A minibinder for a fungal peptidase S53 domain

The surface this binder covers is an exposed strand with helices on either side, on a peptidase S53 domain-containing protein from Hypocreales. The binder has 74 residues. All structures and binding outcomes here come from prediction rather than experiment.

Target sequence: MKRQCDELMKLGLQGTSIVFASGDGGVAGSHGGCLGSDGAIFNPAGPSTCPYATAVGSTVLPKGSKPGDPEAATASFASSGGFSNVWKAPQYQKSAVDNFFAKHDPGFKSYSTSDGLIPSNGGGGLYNQAGRGFPDVAAVGDNDAIVLDGKPTYSDGTSMSSPIFAAILTRINEERLNAGKKVIGFANPALYKNPSMFNDITVGDQGPFGLCAQKSFKTAPGWDPVTCLGTPKYAEMLAYFKSL

Starting binder: MEIEIRDGGISARVVTGDFDDDDDDEPRVVLVVFYRNDGPEPVVVMVADASSEPKLEKLIRRMLKVLREFFFGR

Folding the sequences together gives this model.
Amino acid sequence: MKRQCDELMKLGLQGTSIVFASGDGGVAGSHGGCLGSDGAIFNPAGPSTCPYATAVGSTVLPKGSKPGDPEAATASFASSGGFSNVWKAPQYQKSAVDNFFAKHDPGFKSYSTSDGLIPSNGGGGLYNQAGRGFPDVAAVGDNDAIVLDGKPTYSDGTSMSSPIFAAILTRINEERLNAGKKVIGFANPALYKNPSMFNDITVGDQGPFGLCAQKSFKTAPGWDPVTCLGTPKYAEMLAYFKSL
Amino acid sequence: MEIEIRDGGISARVVTGDFDDDDDDEPRVVLVVFYRNDGPEPVVVMVADASSEPKLEKLIRRMLKVLREFFFGR
Repeated sequence: MKRQCDELMKLGLQGTSIVFASGDGGVAGSHGGCLGSDGAIFNPAGPSTCPYATAVGSTVLPKGSKPGDPEAATASFASSGGFSNVWKAPQYQKSAVDNFFAKHDPGFKSYSTSDGLIPSNGGGGLYNQAGRGFPDVAAVGDNDAIVLDGKPTYSDGTSMSSPIFAAILTRINEERLNAGKKVIGFANPALYKNPSMFNDITVGDQGPFGLCAQKSFKTAPGWDPVTCLGTPKYAEMLAYFKSL
Repeated sequence: MEIEIRDGGISARVVTGDFDDDDDDEPRVVLVVFYRNDGPEPVVVMVADASSEPKLEKLIRRMLKVLREFFFGR
């Protein structure tokens, strides 16, 4: 995984934005598998944990909502998020992740990895607190209609959310090119620097599965591993990226 | 432009939209959606420079290699 993540870094430096779905397994990975002998240790998802990709989680508009009403963490599936066992928290998210731990005590122990290795049975901890926090952003991903190749497509999951965010970046890139500027490429440093570009989501948790010793992360003000920076405000994102 | 590339259990498809709506103009930035062939859902979306079709194809093939290694270990 480390060599493949380095290739994503090179693509980002060359102007390519890489947008991964975070997964639909909450704290338990894409197949609902937990780590450790007791199945209690959280299992962060694969390629979306790369610090050189933009990881996208899912939100939902609660039933009966109107346009502009607050979104929430999904309940029909668990949007994946947590802290990598492989990669350290990159500098671009340090302030956001430190704020999450300062404002929200998950209520369960953590561990630190050594050379990507988990201590024996996590040392009693469930996640690597120093790891790359993910996802980075969220987009609506419950029963959304999207258009691919000129056809409406309906799906649930973070696989719906990632194209929505990528399309927003594509539209912003067209406006930047019209203004004589270069495409964005790797966006994460700019995203974390400007959290006001996002609707902050503070309702819900990582969903109903309760795997991995029946524990999960919860939303919190600011970045959190459930709804992350939140969902994009297009006009504000456009204004910021056009100013660069 | 329309490019679809299949390689090693993964498919890539370029998703385009006209931004100046002129049939003679090629898009400058496109979405490239990658799928595992054993599932209907996209696994990753790439926002890519499309100013040169040969360069875009090389970029897609680089990404296909990365994804094969992520998902299949080869």

At the start, V45 and V47 in the binder's fourth strand pair backbone to backbone with target V19 and S17. On one side, the binder's helix lies against target Q4, E7, L8 and L11. On the other, its third strand reaches the target helix carrying A166, T170 and E174. Each trial modifies the running best, initially this design, and is compared with it.

Trial 1. With R to E at position 28, E to D at 41 and R to Y at 62, the predicted association deteriorates. Binder R28 forms a salt bridge with target E174, whereas E28 finds no steady partner, perhaps because like charges repel. Y62 keeps target L11 but trades a hydrogen bond to Q14 for one to E7. D41 still touches target S159.

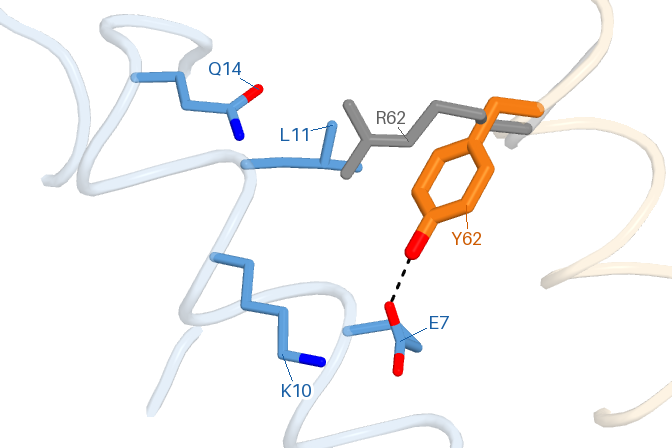
R to Y at position 62 near target E7, L11 and Q14, with the old side chain gray, the new one orange and target residues blue. In every panel, a dashed line is a polar contact in that particular model; only those that persist from model to model count as bonds in the text.

Trial 2. When introduced together, E to Y at position 41, M to R at 46 and F to Y at 70 impair predicted binding. Y41 leaves target S159 for S30 and H31. R46 abandons target T16 and I18 for S17 and T170, so lost hydrophobic packing may contribute. Y70 keeps its predecessor's contacts and adds target C5.

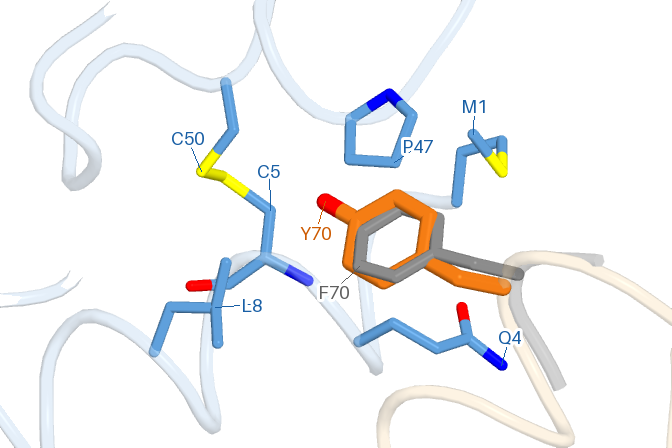
F to Y at position 70, with target M1, Q4, C5, L8 and P47.

Trial 3. For V to I at position 66 and E to V at 69, the computed binding outlook is positive. I66 meets the same target Q4, E7 and L8, and its extra carbon may fill the space better. V69 stays on target Q4 but gives up a salt bridge to R3. Both changes carry forward, with no way to divide the credit.

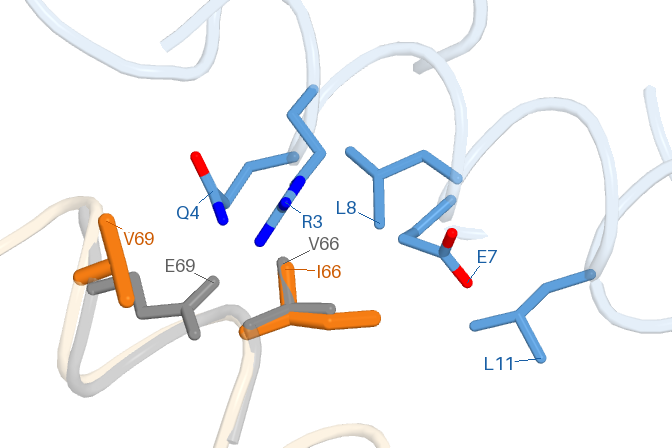
V to I at position 66 and E to V at 69, with target R3, Q4, E7 and L8.

Trial 4. Predicted affinity after V to H at position 29, V to T at 47 and I to K at 66 is greatly reduced. H29 loses target T170, T47 loses A166 and T170, and K66 loses Q4 and L8. The new residues gain hydrogen bonds to target N173 and S17 and a salt bridge to E7, but these apparently cannot replace nonpolar packing.

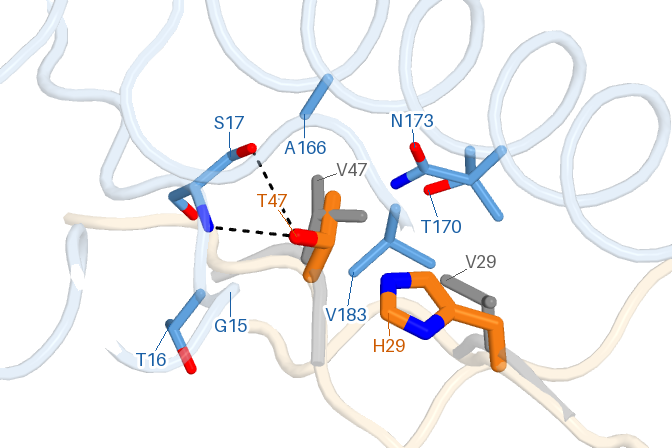
V to T at position 47 and V to H at 29, with target S17, A166, T170 and N173.

Trial 5. Introduced into the running best, V to Q at position 44, M to K at 46 and F to I at 71 produce a predicted loss in binding. Q44 and K46 only graze the target, where the old residues rest on F20, T16 and I18. I71 no longer reaches target P47. Each change thins the hydrophobic contact, a plausible cause.

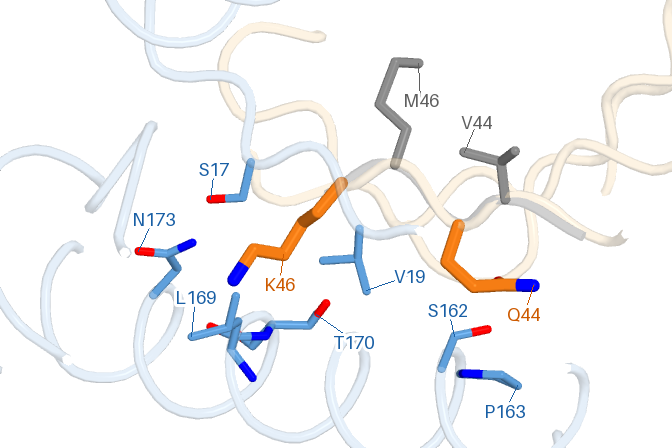
M to K at position 46 and V to Q at 44, with target S17, V19 and P163.

Trial 6. L to V at position 31, V to T at 43 and F to I at 71 yield a looser binder in the model. The binder shifts, and the backbone at 43 pairs with target S17 instead of A21, suggesting a slipped strand. V31 loses target A166 and A167, while I71 moves from P47 to A167. The movement makes blame hard to assign.

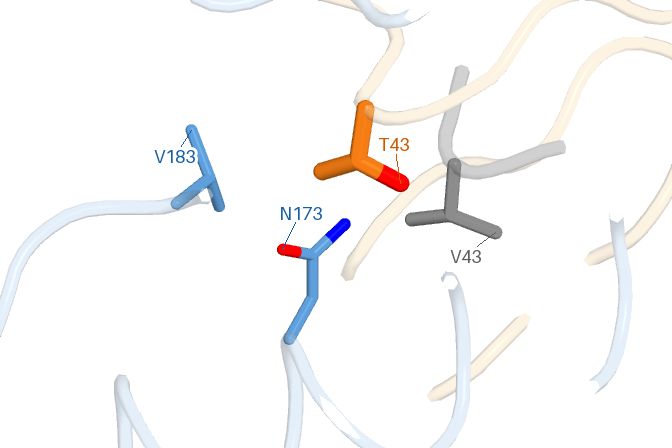
V to T at position 43 near target N173 and V183, with the old binder superimposed on the new pose.

Trial 7. With I to V at position 66, V to R at 69 and F to M at 70, the predicted association seems to hold. V66 retains only target E7, R69 stays on Q4, and M70 keeps Q4, L8 and P47 but not M1. The binder's helix appears to tolerate some trimming. With no gain, the changes are dropped.

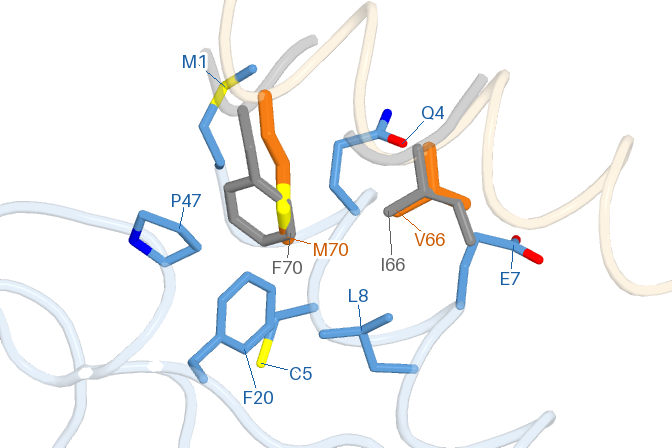
F to M at position 70 and I to V at 66, with target M1, Q4, E7, L8 and P47.

Trial 8. When introduced alone, V to T at position 29 has essentially no effect on predicted binding. T29 loses packing against target T170 and N173 but keeps the backbone hydrogen bond to E174. That packing seems dispensable, at least with a side chain of similar shape. The running best keeps V29.

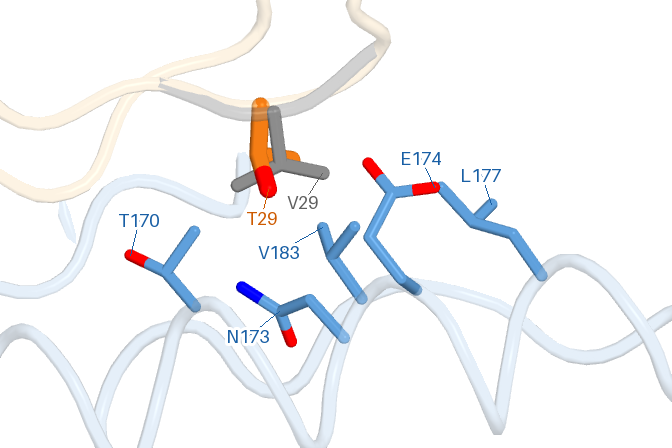
V to T at position 29, with target T170, N173 and E174.

Trial 9. For P to Y at position 27, V to A at 44 and I to Q at 66, the computed binding outlook is strongly negative. The binder shifts, and Y27 loses proline's faint contact with target E174. A44 still meets target F20. Q66, like K66 earlier, keeps E7 but loses Q4 and L8. A polar residue at 66 is thus a suspect, although removing proline may also loosen the binder's loop.

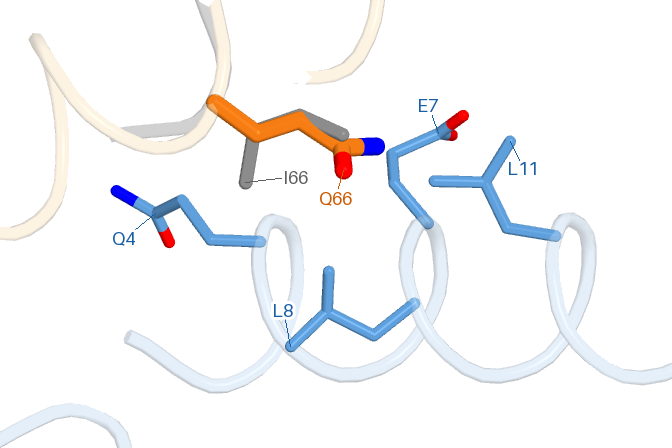
I to Q at position 66, with target Q4, E7, L8 and L11.

Trial 10. Predicted affinity after A to T at position 48 is improved. Alanine has no steady contact, whereas threonine touches target T16 and hydrogen-bonds to it. Threonine also suits strands, which may steady the pairing. Binder V47 gains target L169 and binder D49 gains V183, while R28 loses its salt bridge to E174, so that bridge appears optional. T48 carries forward.

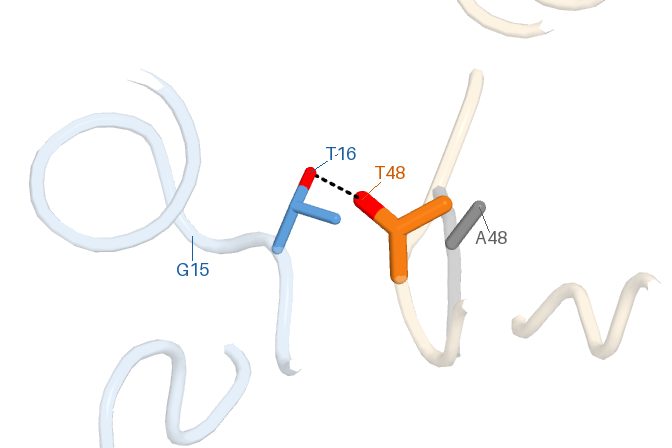
A to T at position 48, with target G15 and T16.

Trial 11. Introduced into the running best, L to A at position 31, T to H at 48 and F to M at 70 produce a loss in modelled binding. H48 only brushes target T16, and the missing hydrogen bond is a likely cost. A31 loses target A166, and M70 loses M1. Binder R28 regains target E174 without rescuing the design.

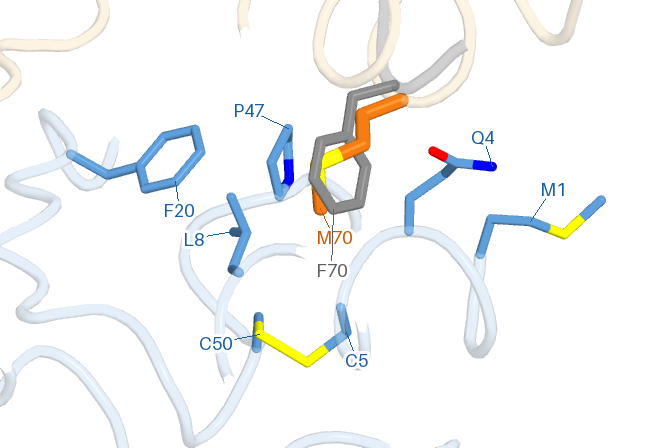
F to M at position 70, with target M1, Q4, L8 and P47.

Trial 12. V to H at position 33, V to A at 44 and F to M at 70 yield a binder predicted to be tighter. H33 just reaches target P163, A44 keeps F20, and M70 holds M1, Q4, L8 and P47. Elsewhere, binder E41 gains target S155 and binder F71 regains P47. Smaller or more flexible side chains may let the binder settle, but A44 and M70 also occur in poorer designs, so no single change earns the credit. All three carry forward.

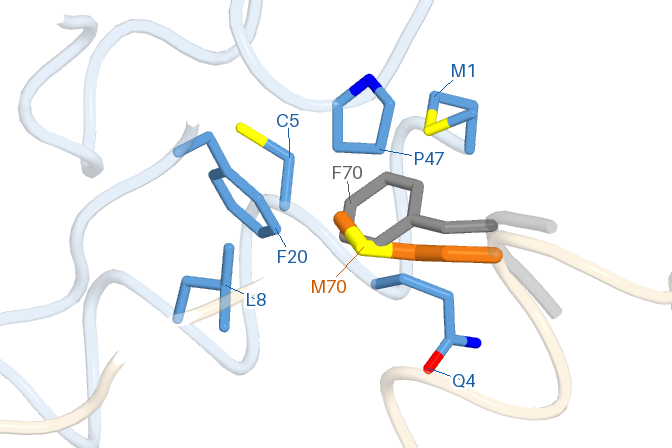
F to M at position 70, with target M1, Q4, L8, F20 and P47.

Trial 13. With E to R at position 26 and L to M at 31, the modelled association seems unchanged. Neither residue at 26 engages the target steadily. M31 settles on target A166 and A167, where leucine now only skims the helix, but the added contact brings no net gain. Neither change is kept.

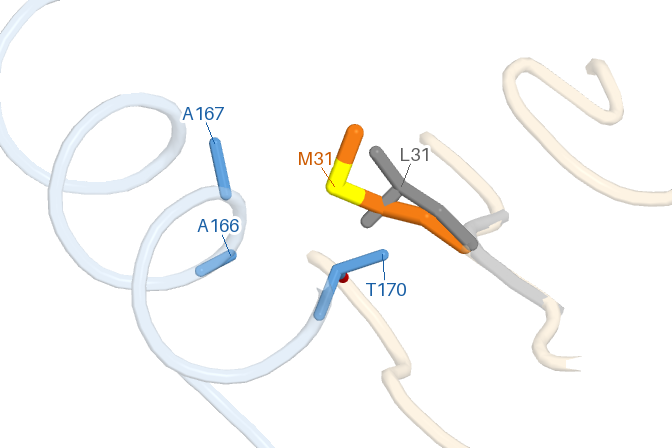
L to M at position 31, with target A166, A167 and T170.

Trial 14. When introduced together, Y to F at position 35 and D to A at 49 leave predicted binding about the same. Position 35 makes no steady contact either way. A49 touches target V183 as aspartate does, suggesting that this contact needs no charge. The running best stands.

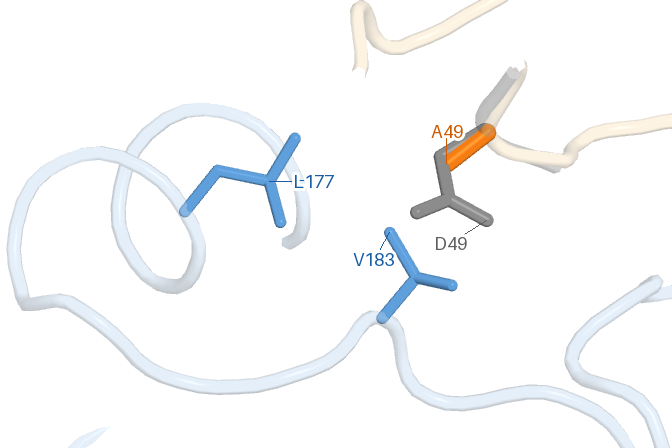
D to A at position 49, with target L177 and V183.

Trial 15. For L to M at position 31, D to E at 49 and L to V at 67, the computed binding outlook is neutral. M31 again meets target A166 and A167, and E49 keeps V183. The shorter V67 loses target F20, so either that contact matters little or gains elsewhere offset it. None is retained.

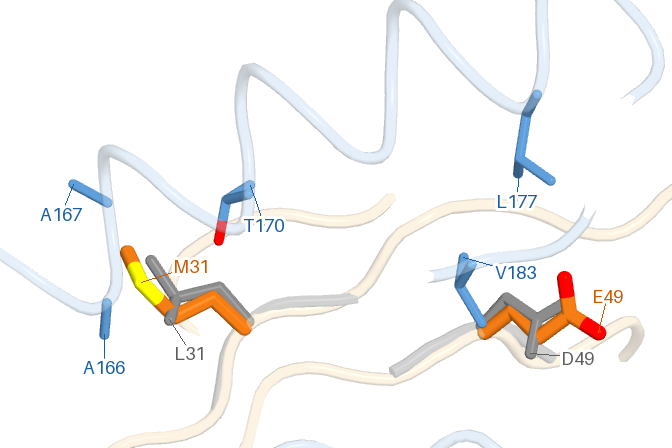
L to M at position 31 and D to E at 49, with target A166, A167 and V183.

Trial 16. Predicted affinity after L to F at position 59 is reduced. Leucine lies lightly against target L11 and T16, while phenylalanine presses on L11 and Q14. Binder E41 loses target S155, but does so in neutral trials too. The contacts do not explain the decline, though the ring may crowd the binder's helix.

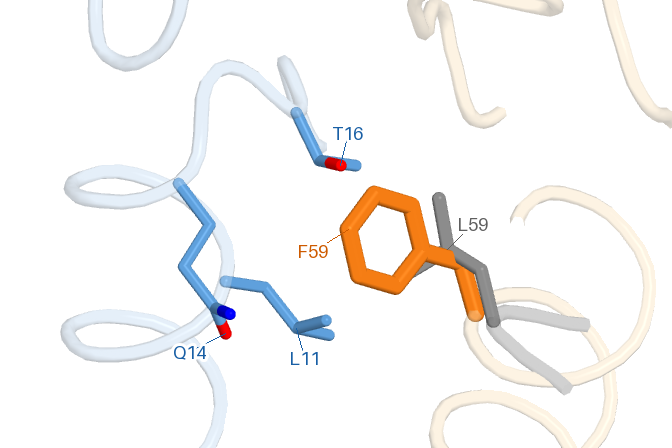
L to F at position 59, with target L11, Q14 and T16.

Trial 17. Introduced into the running best, V to N at position 15 and E to D at 41 produce no net change in predicted binding. Position 15 stays out of steady contact. The shorter D41 still touches target S159 but loses S155 and the hydrogen bonds to S159 and the D156 backbone, which seem to contribute little. Neither change is kept.

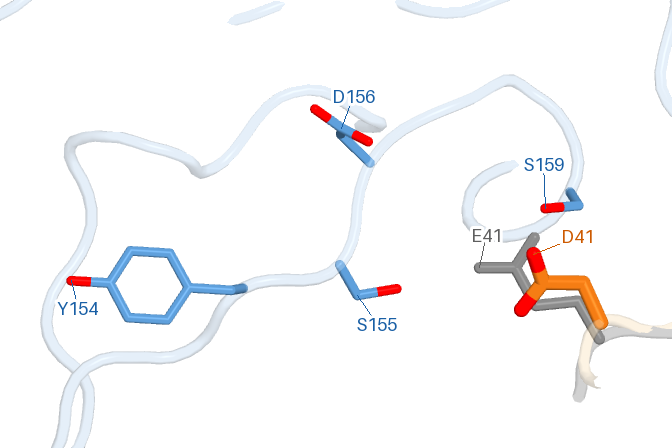
E to D at position 41, with target S155, D156 and S159.

The best design overall comes from trial 12 and carries H33, A44, T48, I66, V69 and M70. Its predicted binding is far better than the starting design's, and its interface is modelled with confidence.

Final binder: MEIEIRDGGISARVVTGDFDDDDDDEPRVVLVHFYRNDGPEPVAVMVTDASSEPKLEKLIRRMLKILRVMFFGR

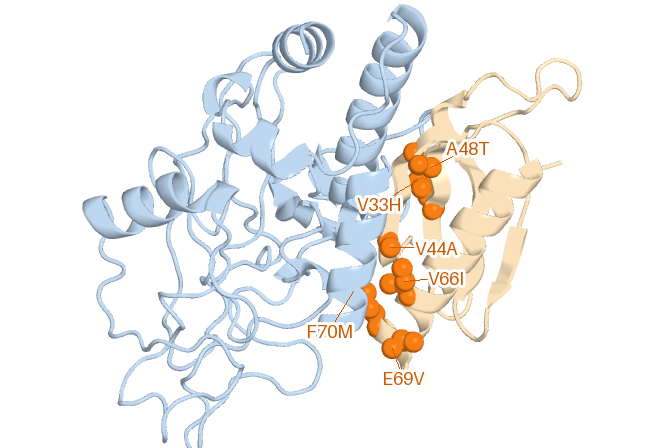
The final complex, with the target pale blue, the binder pale orange and side chains that differ from the start as orange spheres.

The predictions favor a paired strand with nonpolar packing on both sides. Binder V45 and V47 pair with target V19 and S17 and rest on the helix around A166. Threonine at binder position 48, hydrogen-bonded to target T16, is the one gain traced to a single change. Small nonpolar residues suit binder position 44 against target F20, and methionine suits 46 beside T16.

On the binder's helix, the predictions favor isoleucine or valine at 66 by target Q4, E7 and L8, methionine or phenylalanine at 70 by L8 and P47, and phenylalanine at 71 by P47. Binder M63 covers target L8 and I18 but is never varied. Leucine or methionine serves at binder position 31, while 49 and 69 accept charged or uncharged residues.

The predictions disfavor phenylalanine at binder position 59. With less certainty, because the changes come in groups, they also disfavor polar or charged residues at 44, 46, 47 and 66, shortening 31 or 71, and histidine at 48. Salt bridges to target R3 and E174 appear expendable, while good nonpolar fit around the paired strand appears worth protecting.